# Substitutions in a nanobody directed against a Coemansia ankyrin

The target was an ankyrin from Coemansia.

Target sequence: MEHSEYSDFLTEADIIAAPKLSNDKKRELVSQSFARTASNGDVNALERVWETCRGSQWVDIDYRDDQGSTPLICASCFGHTHIAELLLEYGASPHTPKG

Starting nanobody, numbered sequentially: QVQLVESGGGLVQPGGSLRLSCAASGFISIAVLMSWVRQAPGEGFEWVSSILITGEVYDGDSAKGRFTTSRDDAKNTLYLQMSNLQPEDTGVYYCATGIFGPLGIRAGSWGQGTQVTVSS

Computed backbone of the complex, before any changes:
Amino acid sequence: MEHSEYSDFLTEADIIAAPKLSNDKKRELVSQSFARTASNGDVNALERVWETCRGSQWVDIDYRDDQGSTPLICASCFGHTHIAELLLEYGASPHTPKG
Amino acid sequence: QVQLVESGGGLVQPGGSLRLSCAASGFISIAVLMSWVRQAPGEGFEWVSSILITGEVYDGDSAKGRFTTSRDDAKNTLYLQMSNLQPEDTGVYYCATGIFGPLGIRAGSWGQGTQVTVSS
Repeated sequence: MEHSEYSDFLTEADIIAAPKLSNDKKRELVSQSFARTASNGDVNALERVWETCRGSQWVDIDYRDDQGSTPLICASCFGHTHIAELLLEYGASPHTPKG
Repeated sequence: QVQLVESGGGLVQPGGSLRLSCAASGFISIAVLMSWVRQAPGEGFEWVSSILITGEVYDGDSAKGRFTTSRDDAKNTLYLQMSNLQPEDTGVYYCATGIFGPLGIRAGSWGQGTQVTVSS
């Protein structure tokens, strides 16, 4: 079994849980997950993702979902006021129109 | 915290089929993918498949042509439809999340597993 060798749990777990994805695909997935935390109102998850990834490498703060909404648009529409404030602090554009 | 509970395992004869389920609860929104992983008795872990938050599925060698991975977002449930099972497919099947890490995506939560036994 080509990938059944298991000498380091975290290393083997990374192989098991993450197919070989390009960095662009990884950025897309991380940005989409970040946007979902904003839509769900999950402040703790939002902060954890932002602190872990620090926006600059993995998270597009103005990522547009398949409806054209950014995280700030979603948080505002669902009334997640604290999340909207955090997103603005993180540098989200307040003038991004829904597409 | 994401909590994962697998079910649907059991004893089947060779050539049989099973549908495994993985019910997810908690803060699933930080997961960017979910995976099926299996472990045969006395062996290491083997990656079976992954489904991305986008819905795109990646299959390992053991899954190609026989297993289908899907997700029901309304139920937060991951499925593995297995067909044409053989004794070599015997093992404990786990679901796991892929989550954020400083170097990208890493393994997050694991379920407790469900036993699949293929024997005549």

All structures and binding outcomes described here were computed by a predictive model rather than measured.

## 1. V32->F + S50->Q

The starting design was predicted to bind far better than its V32->F + S50->Q variant. V32 in CDR1 had rested against target L29, and S50 in CDR2 against target P19. The variant could not be placed reliably, perhaps because larger side chains crowded the interface.

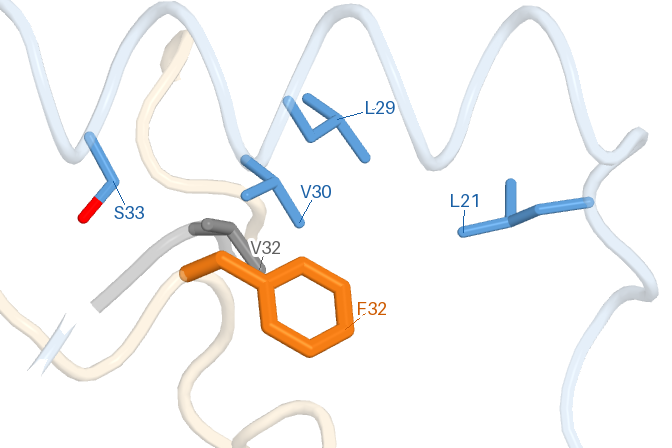
V32->F, with the old side chain gray, the new one orange and target L21, L29, V30 and S33 blue. In every panel, a dashed line is a polar contact in that particular model; some don't hold up in repeat predictions, and the text doesn't count them.

## 2. A31->S + Y58->I

In the model's view, A31->S + Y58->I was a large loss for binding. A31 in CDR1 had only grazed target S33, whereas Y58 in CDR2 had covered target P19 and L21. No dependable pose emerged, possibly for want of the aromatic ring.

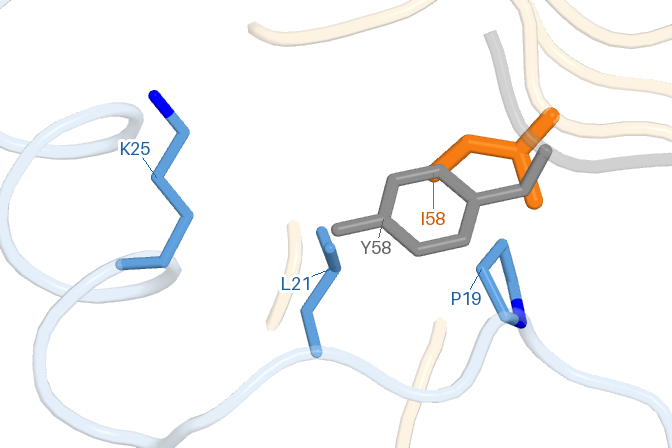
Y58->I beside target P19, L21 and K25.

## 3. S35->P + G104->P

With S35->P + G104->P, binding was expected to increase, and the variant became the current lead. Position 35 in CDR1 lost its hydrogen bond to the target A17 backbone, and neither proline made a lasting contact. The binder shifted, forming backbone hydrogen bonds from S29 to target R36 and from I30 to target S33. Either proline may have acted indirectly, by restricting the backbone.

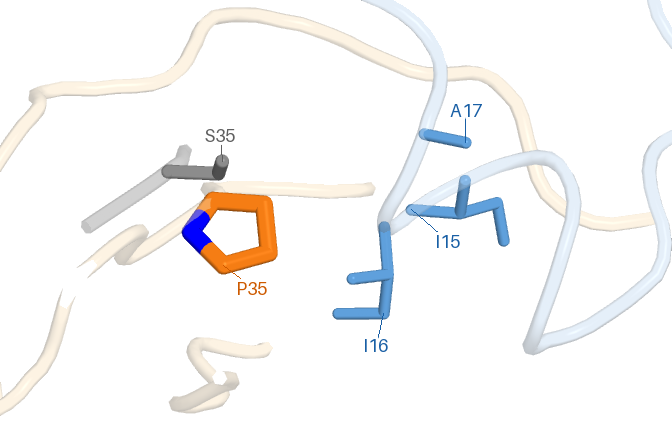
S35->P near target I15, I16 and A17.

## 4. I30->L + S50->H

As a result of I30->L + S50->H, predicted affinity fell sharply. I30 in CDR1 had engaged target S33, R36 and T37, while S50 had no stable partner. Without a credible model of the complex, the cause remained unresolved.

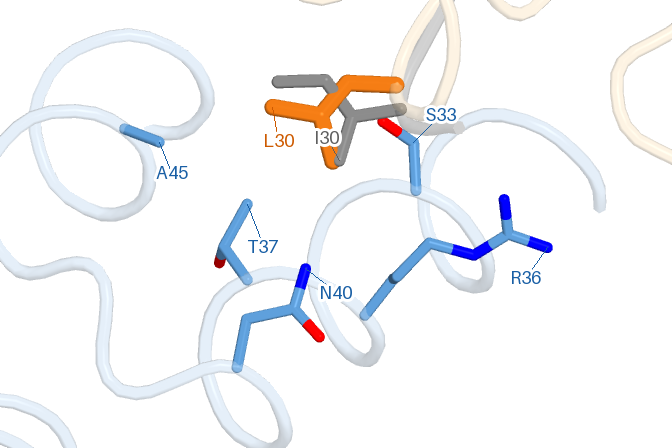
I30->L among target S33, R36, T37 and N40.

## 5. L52->R + T54->S

The predicted effect of L52->R + T54->S was much weaker binding. In CDR2, L52 had lain against target L29, and T54 had brushed target L29 and Q32. The variant found no reliable placement, plausibly because charged arginine suited this nonpolar contact poorly.

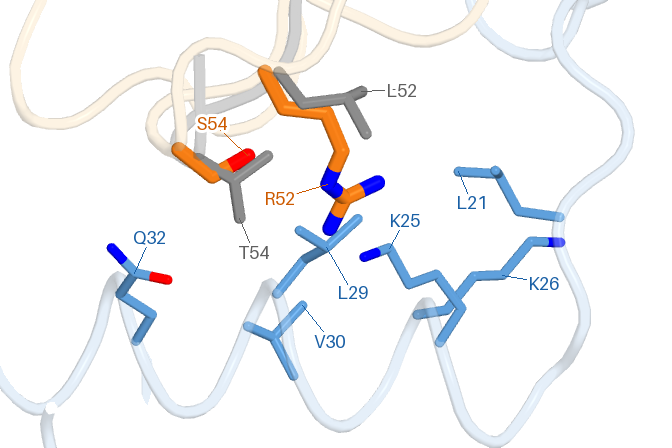
L52->R + T54->S overlaid on the earlier pose, near target L21, K25, L29 and Q32.

## 6. Y58->E + F100->S

For Y58->E + F100->S, the prediction was a large loss of affinity. Y58 had contacted target P19 and L21, and F100 in CDR3 had met target L21 and K26. The binder moved and neither polar replacement held a contact, suggesting that one or both rings had supplied useful nonpolar surface.

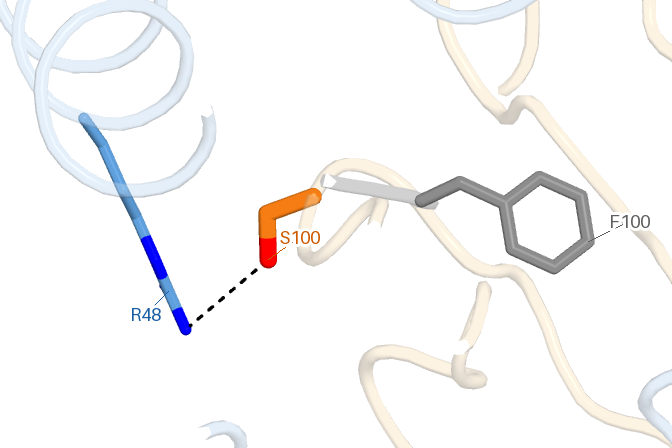
F100->S near target R48, with the old binder overlaid on the new pose.

## 7. S29->I + I53->M

Against S29->I + I53->M, the current lead remained by far the better predicted binder. S29 in CDR1 and I53 in CDR2 had both formed backbone hydrogen bonds to target R36, with I53 also nestled among target L29, Q32 and S33. The variant's pose was uncertain; the new shapes may have disturbed this fit.

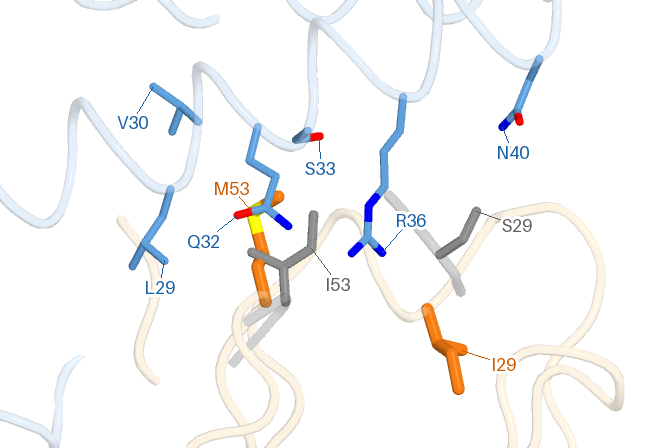
S29->I + I53->M overlaid on the earlier pose, near target L29, Q32, S33 and R36.

## 8. S50->R + Y58->V

As modelled, S50->R + Y58->V was a major setback for binding. It removed the ring that had covered target P19 and L21 and put a long, charged residue in place of a small serine. No trustworthy pose was obtained, and either substitution could have been responsible.

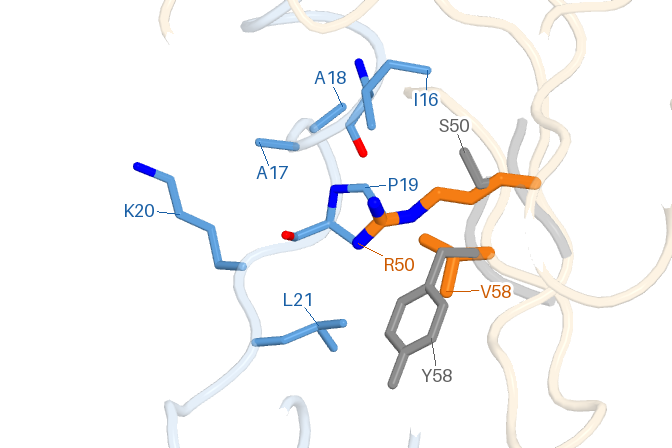
S50->R + Y58->V overlaid on the earlier pose, along target I16 to L21.

## 9. T54->D + P104->G

With T54->D + P104->G, binding was expected to rise greatly, and this variant became the current lead. Where threonine had made only glancing contact, D54 formed a salt bridge with target K25 and leaned on target L29. The restored G104 skimmed target V30 and W58, and in the shifted pose F100 reached target V49, T52 and C53. Both charge pairing and renewed CDR3 flexibility may have contributed.

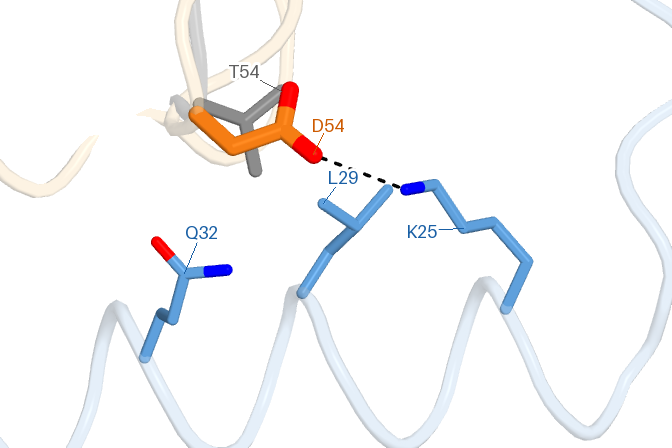
T54->D beside target K25, L29 and Q32.

## 10. S50->L + A107->V

Following S50->L + A107->V, computed affinity dropped steeply. L50 met target P19 more fully than serine had, while position 107 in CDR3 exchanged target E12 and I16 for L10. The added bulk apparently displaced the binder, whose framework D73 lost its salt bridge to target R36.

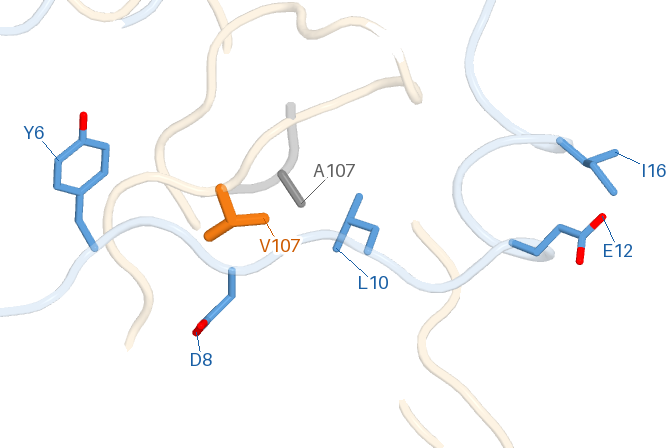
A107->V near target L10, E12 and I16.

## 11. D54->Y + P102->K

The expected effect of D54->Y + P102->K was far weaker binding. Y54 reached target Q32 but gave up the salt bridge to target K25. In CDR3, P102 had rested on target T52 and made a backbone hydrogen bond to target W58, whereas the more flexible lysine only grazed them.

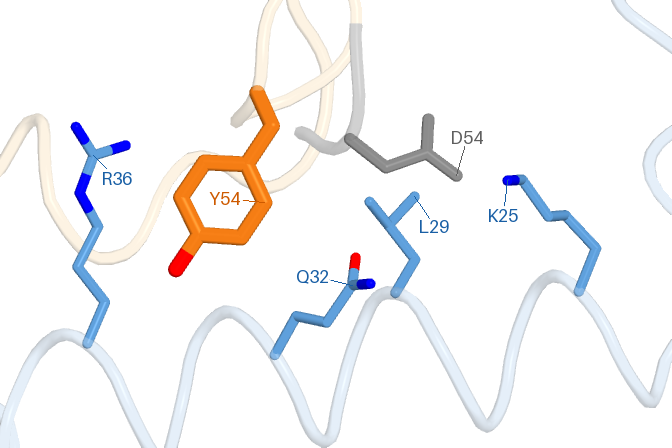
D54->Y among target K25, L29, Q32 and R36.

## 12. F100->V + I105->H

For F100->V + I105->H, the modelled outcome was a severe loss of affinity. F100 had spanned target R48, V49, T52 and C53, but the shorter valine merely brushed target V30. I105 had contacted target I16 and K26, and the more polar histidine held neither in the altered pose.

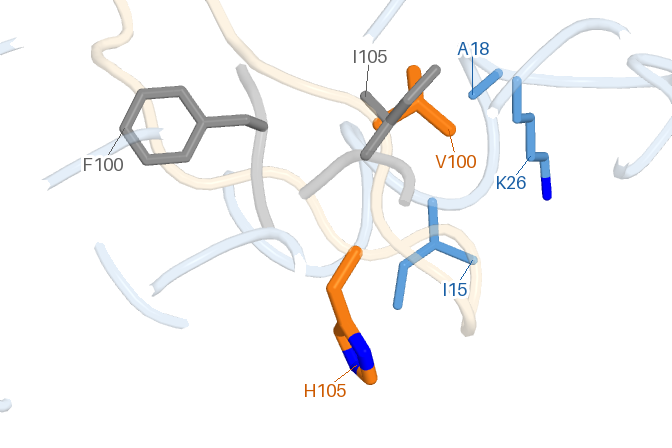
F100->V + I105->H with target I15, A18 and K26, the old binder overlaid on the new pose.

## 13. L52->S + G101->P

The current lead was predicted to bind better than its L52->S + G101->P variant. The smaller S52 kept target L29 but lost L21, and P101 in CDR3 lacked glycine's faint contacts with target T52, C53 and W58. F100 left target V49 as the pose changed, possibly because proline reshaped the loop.

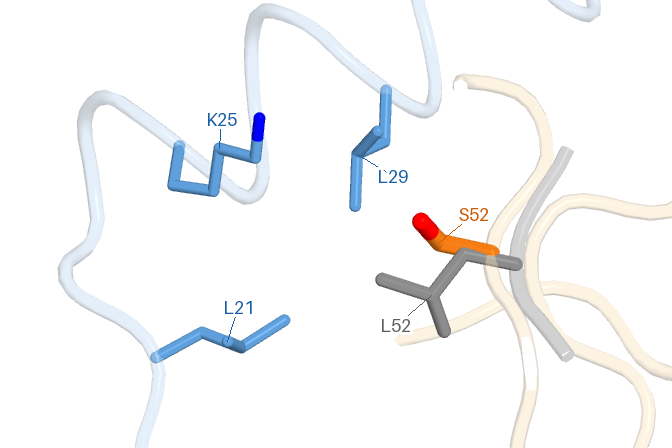
L52->S beside target L21, K25 and L29.

## 14. P35->L + F100->L

By the model's account, P35->L + F100->L was a heavy loss for binding. L35 touched target I16 as well as I15, while L100 kept target C53 but traded R48, V49 and T52 for V30 and W58. The hydrogen bonds gained in step 3 also disappeared. Hydrophobic character alone therefore seemed insufficient.

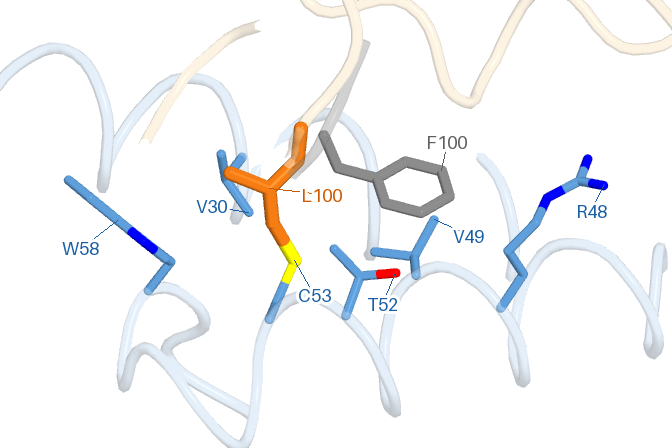
F100->L among target V30, R48, V49, T52, C53 and W58.

## 15. Y58->F + G101->N

With Y58->F + G101->N, binding was expected to decrease greatly. F58 retained target P19 and L21, and N101 just reached target T52. The binder nevertheless moved, separating F100 from target V49 and T52. The loop may have needed glycine, although a role for the tyrosine hydroxyl could not be excluded.

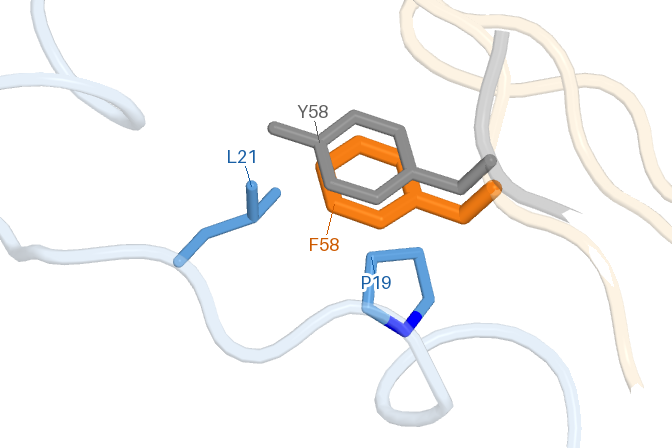
Y58->F against target P19 and L21.

## 16. D54->F + F100->V

As a result of D54->F + F100->V, predicted affinity decreased. F54 lay against target Q32 and R36 instead of pairing with K25, and V100 reached only target V30 and V49. The contacts did not clearly explain why this loss was milder than those in steps 11 and 12.

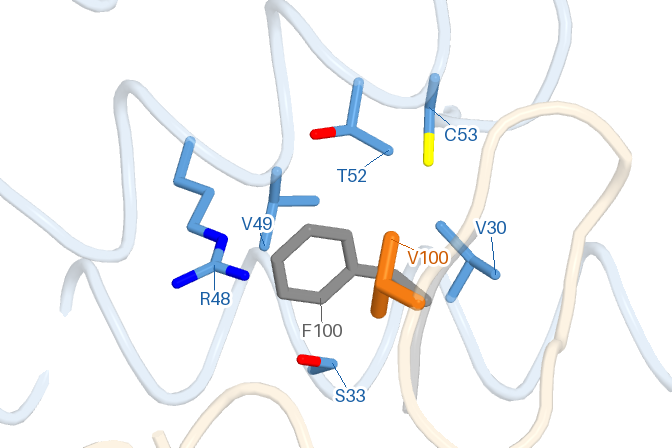
F100->V near target V30, R48, V49, T52 and C53.

## 17. D54->H + Y58->F

The computed effect of D54->H + Y58->F was much weaker binding. H54 replaced the salt bridge to target K25 with a hydrogen bond to target Q32, while F58 again preserved the ring contacts. The lost negative charge was a plausible cause, though neither substitution was tested alone.

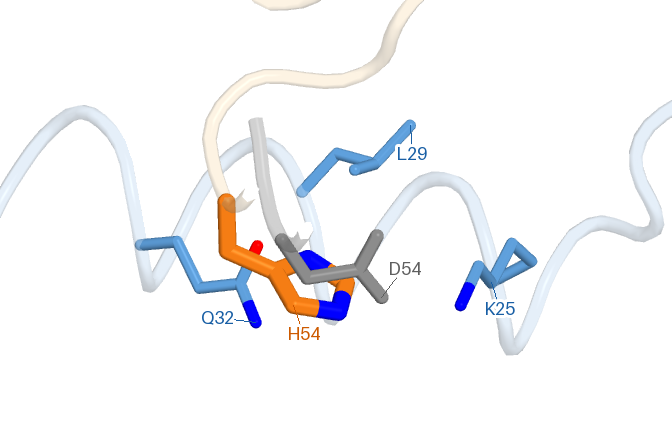
D54->H beside target K25, L29 and Q32.

## 18. I30->L + P35->F

For I30->L + P35->F, a large fall in affinity was predicted. L30 contacted target R48 and V49 instead of S33 and R36, and F35 added target I16 to I15. The backbone hydrogen bonds from S29 to target R36 and from P102 to target W58 were lost, which may have outweighed the new packing.

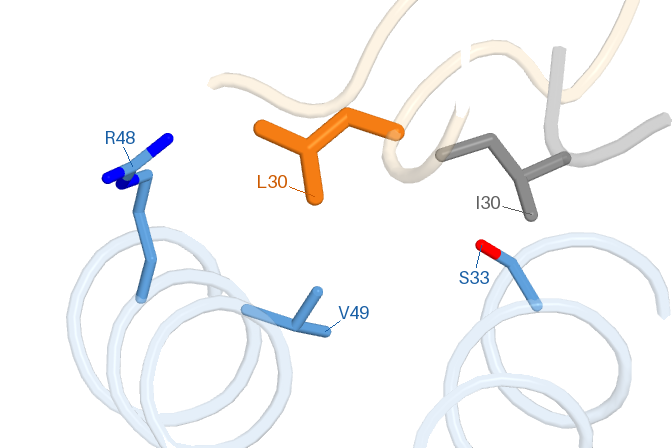
I30->L near target S33, R48 and V49, with the old binder overlaid on the new pose.

## What the predictions favored

The best design came from step 9. It carried S35->P + T54->D, with position 104 back at glycine, and was predicted to bind far better than the start, through a confidently modelled interface.

Final sequence: QVQLVESGGGLVQPGGSLRLSCAASGFISIAVLMPWVRQAPGEGFEWVSSILIDGEVYDGDSAKGRFTTSRDDAKNTLYLQMSNLQPEDTGVYYCATGIFGPLGIRAGSWGQGTQVTVSS

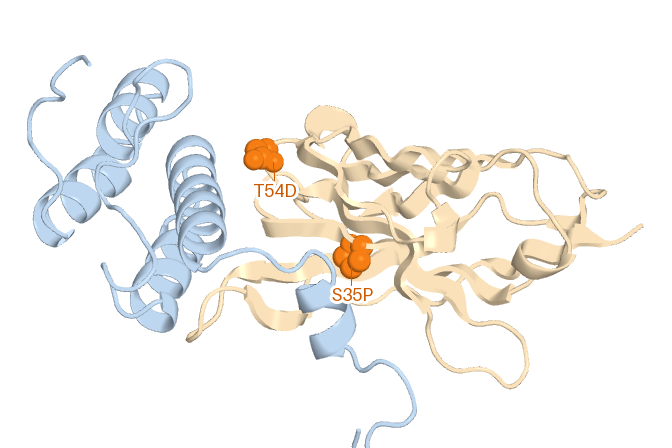
The final complex, with the target pale blue, the binder pale orange and the side chains from S35->P + T54->D as orange spheres.

Because substitutions came in pairs, preferences at single positions remained inferences. The predictions favored nonpolar V32, L52 and I53 around target L29, tyrosine at 58 over target P19 and L21, and phenylalanine at 100 across target R48, V49, T52 and C53. Binder P35, V37 and W47 gathered around target I15, while I105 and a small A107 met target I16. Acidic side chains complemented this packing, with D54 and E56 pairing with target K25 and D73 with target R36.

The predictions also favored keeping S29, I30 and P102, which made backbone hydrogen bonds, and the glycines at 101 and 104. They disfavored variants that enlarged S50, made position 52 polar, removed the charge of D54, or replaced Y58 or F100, even with similar residues.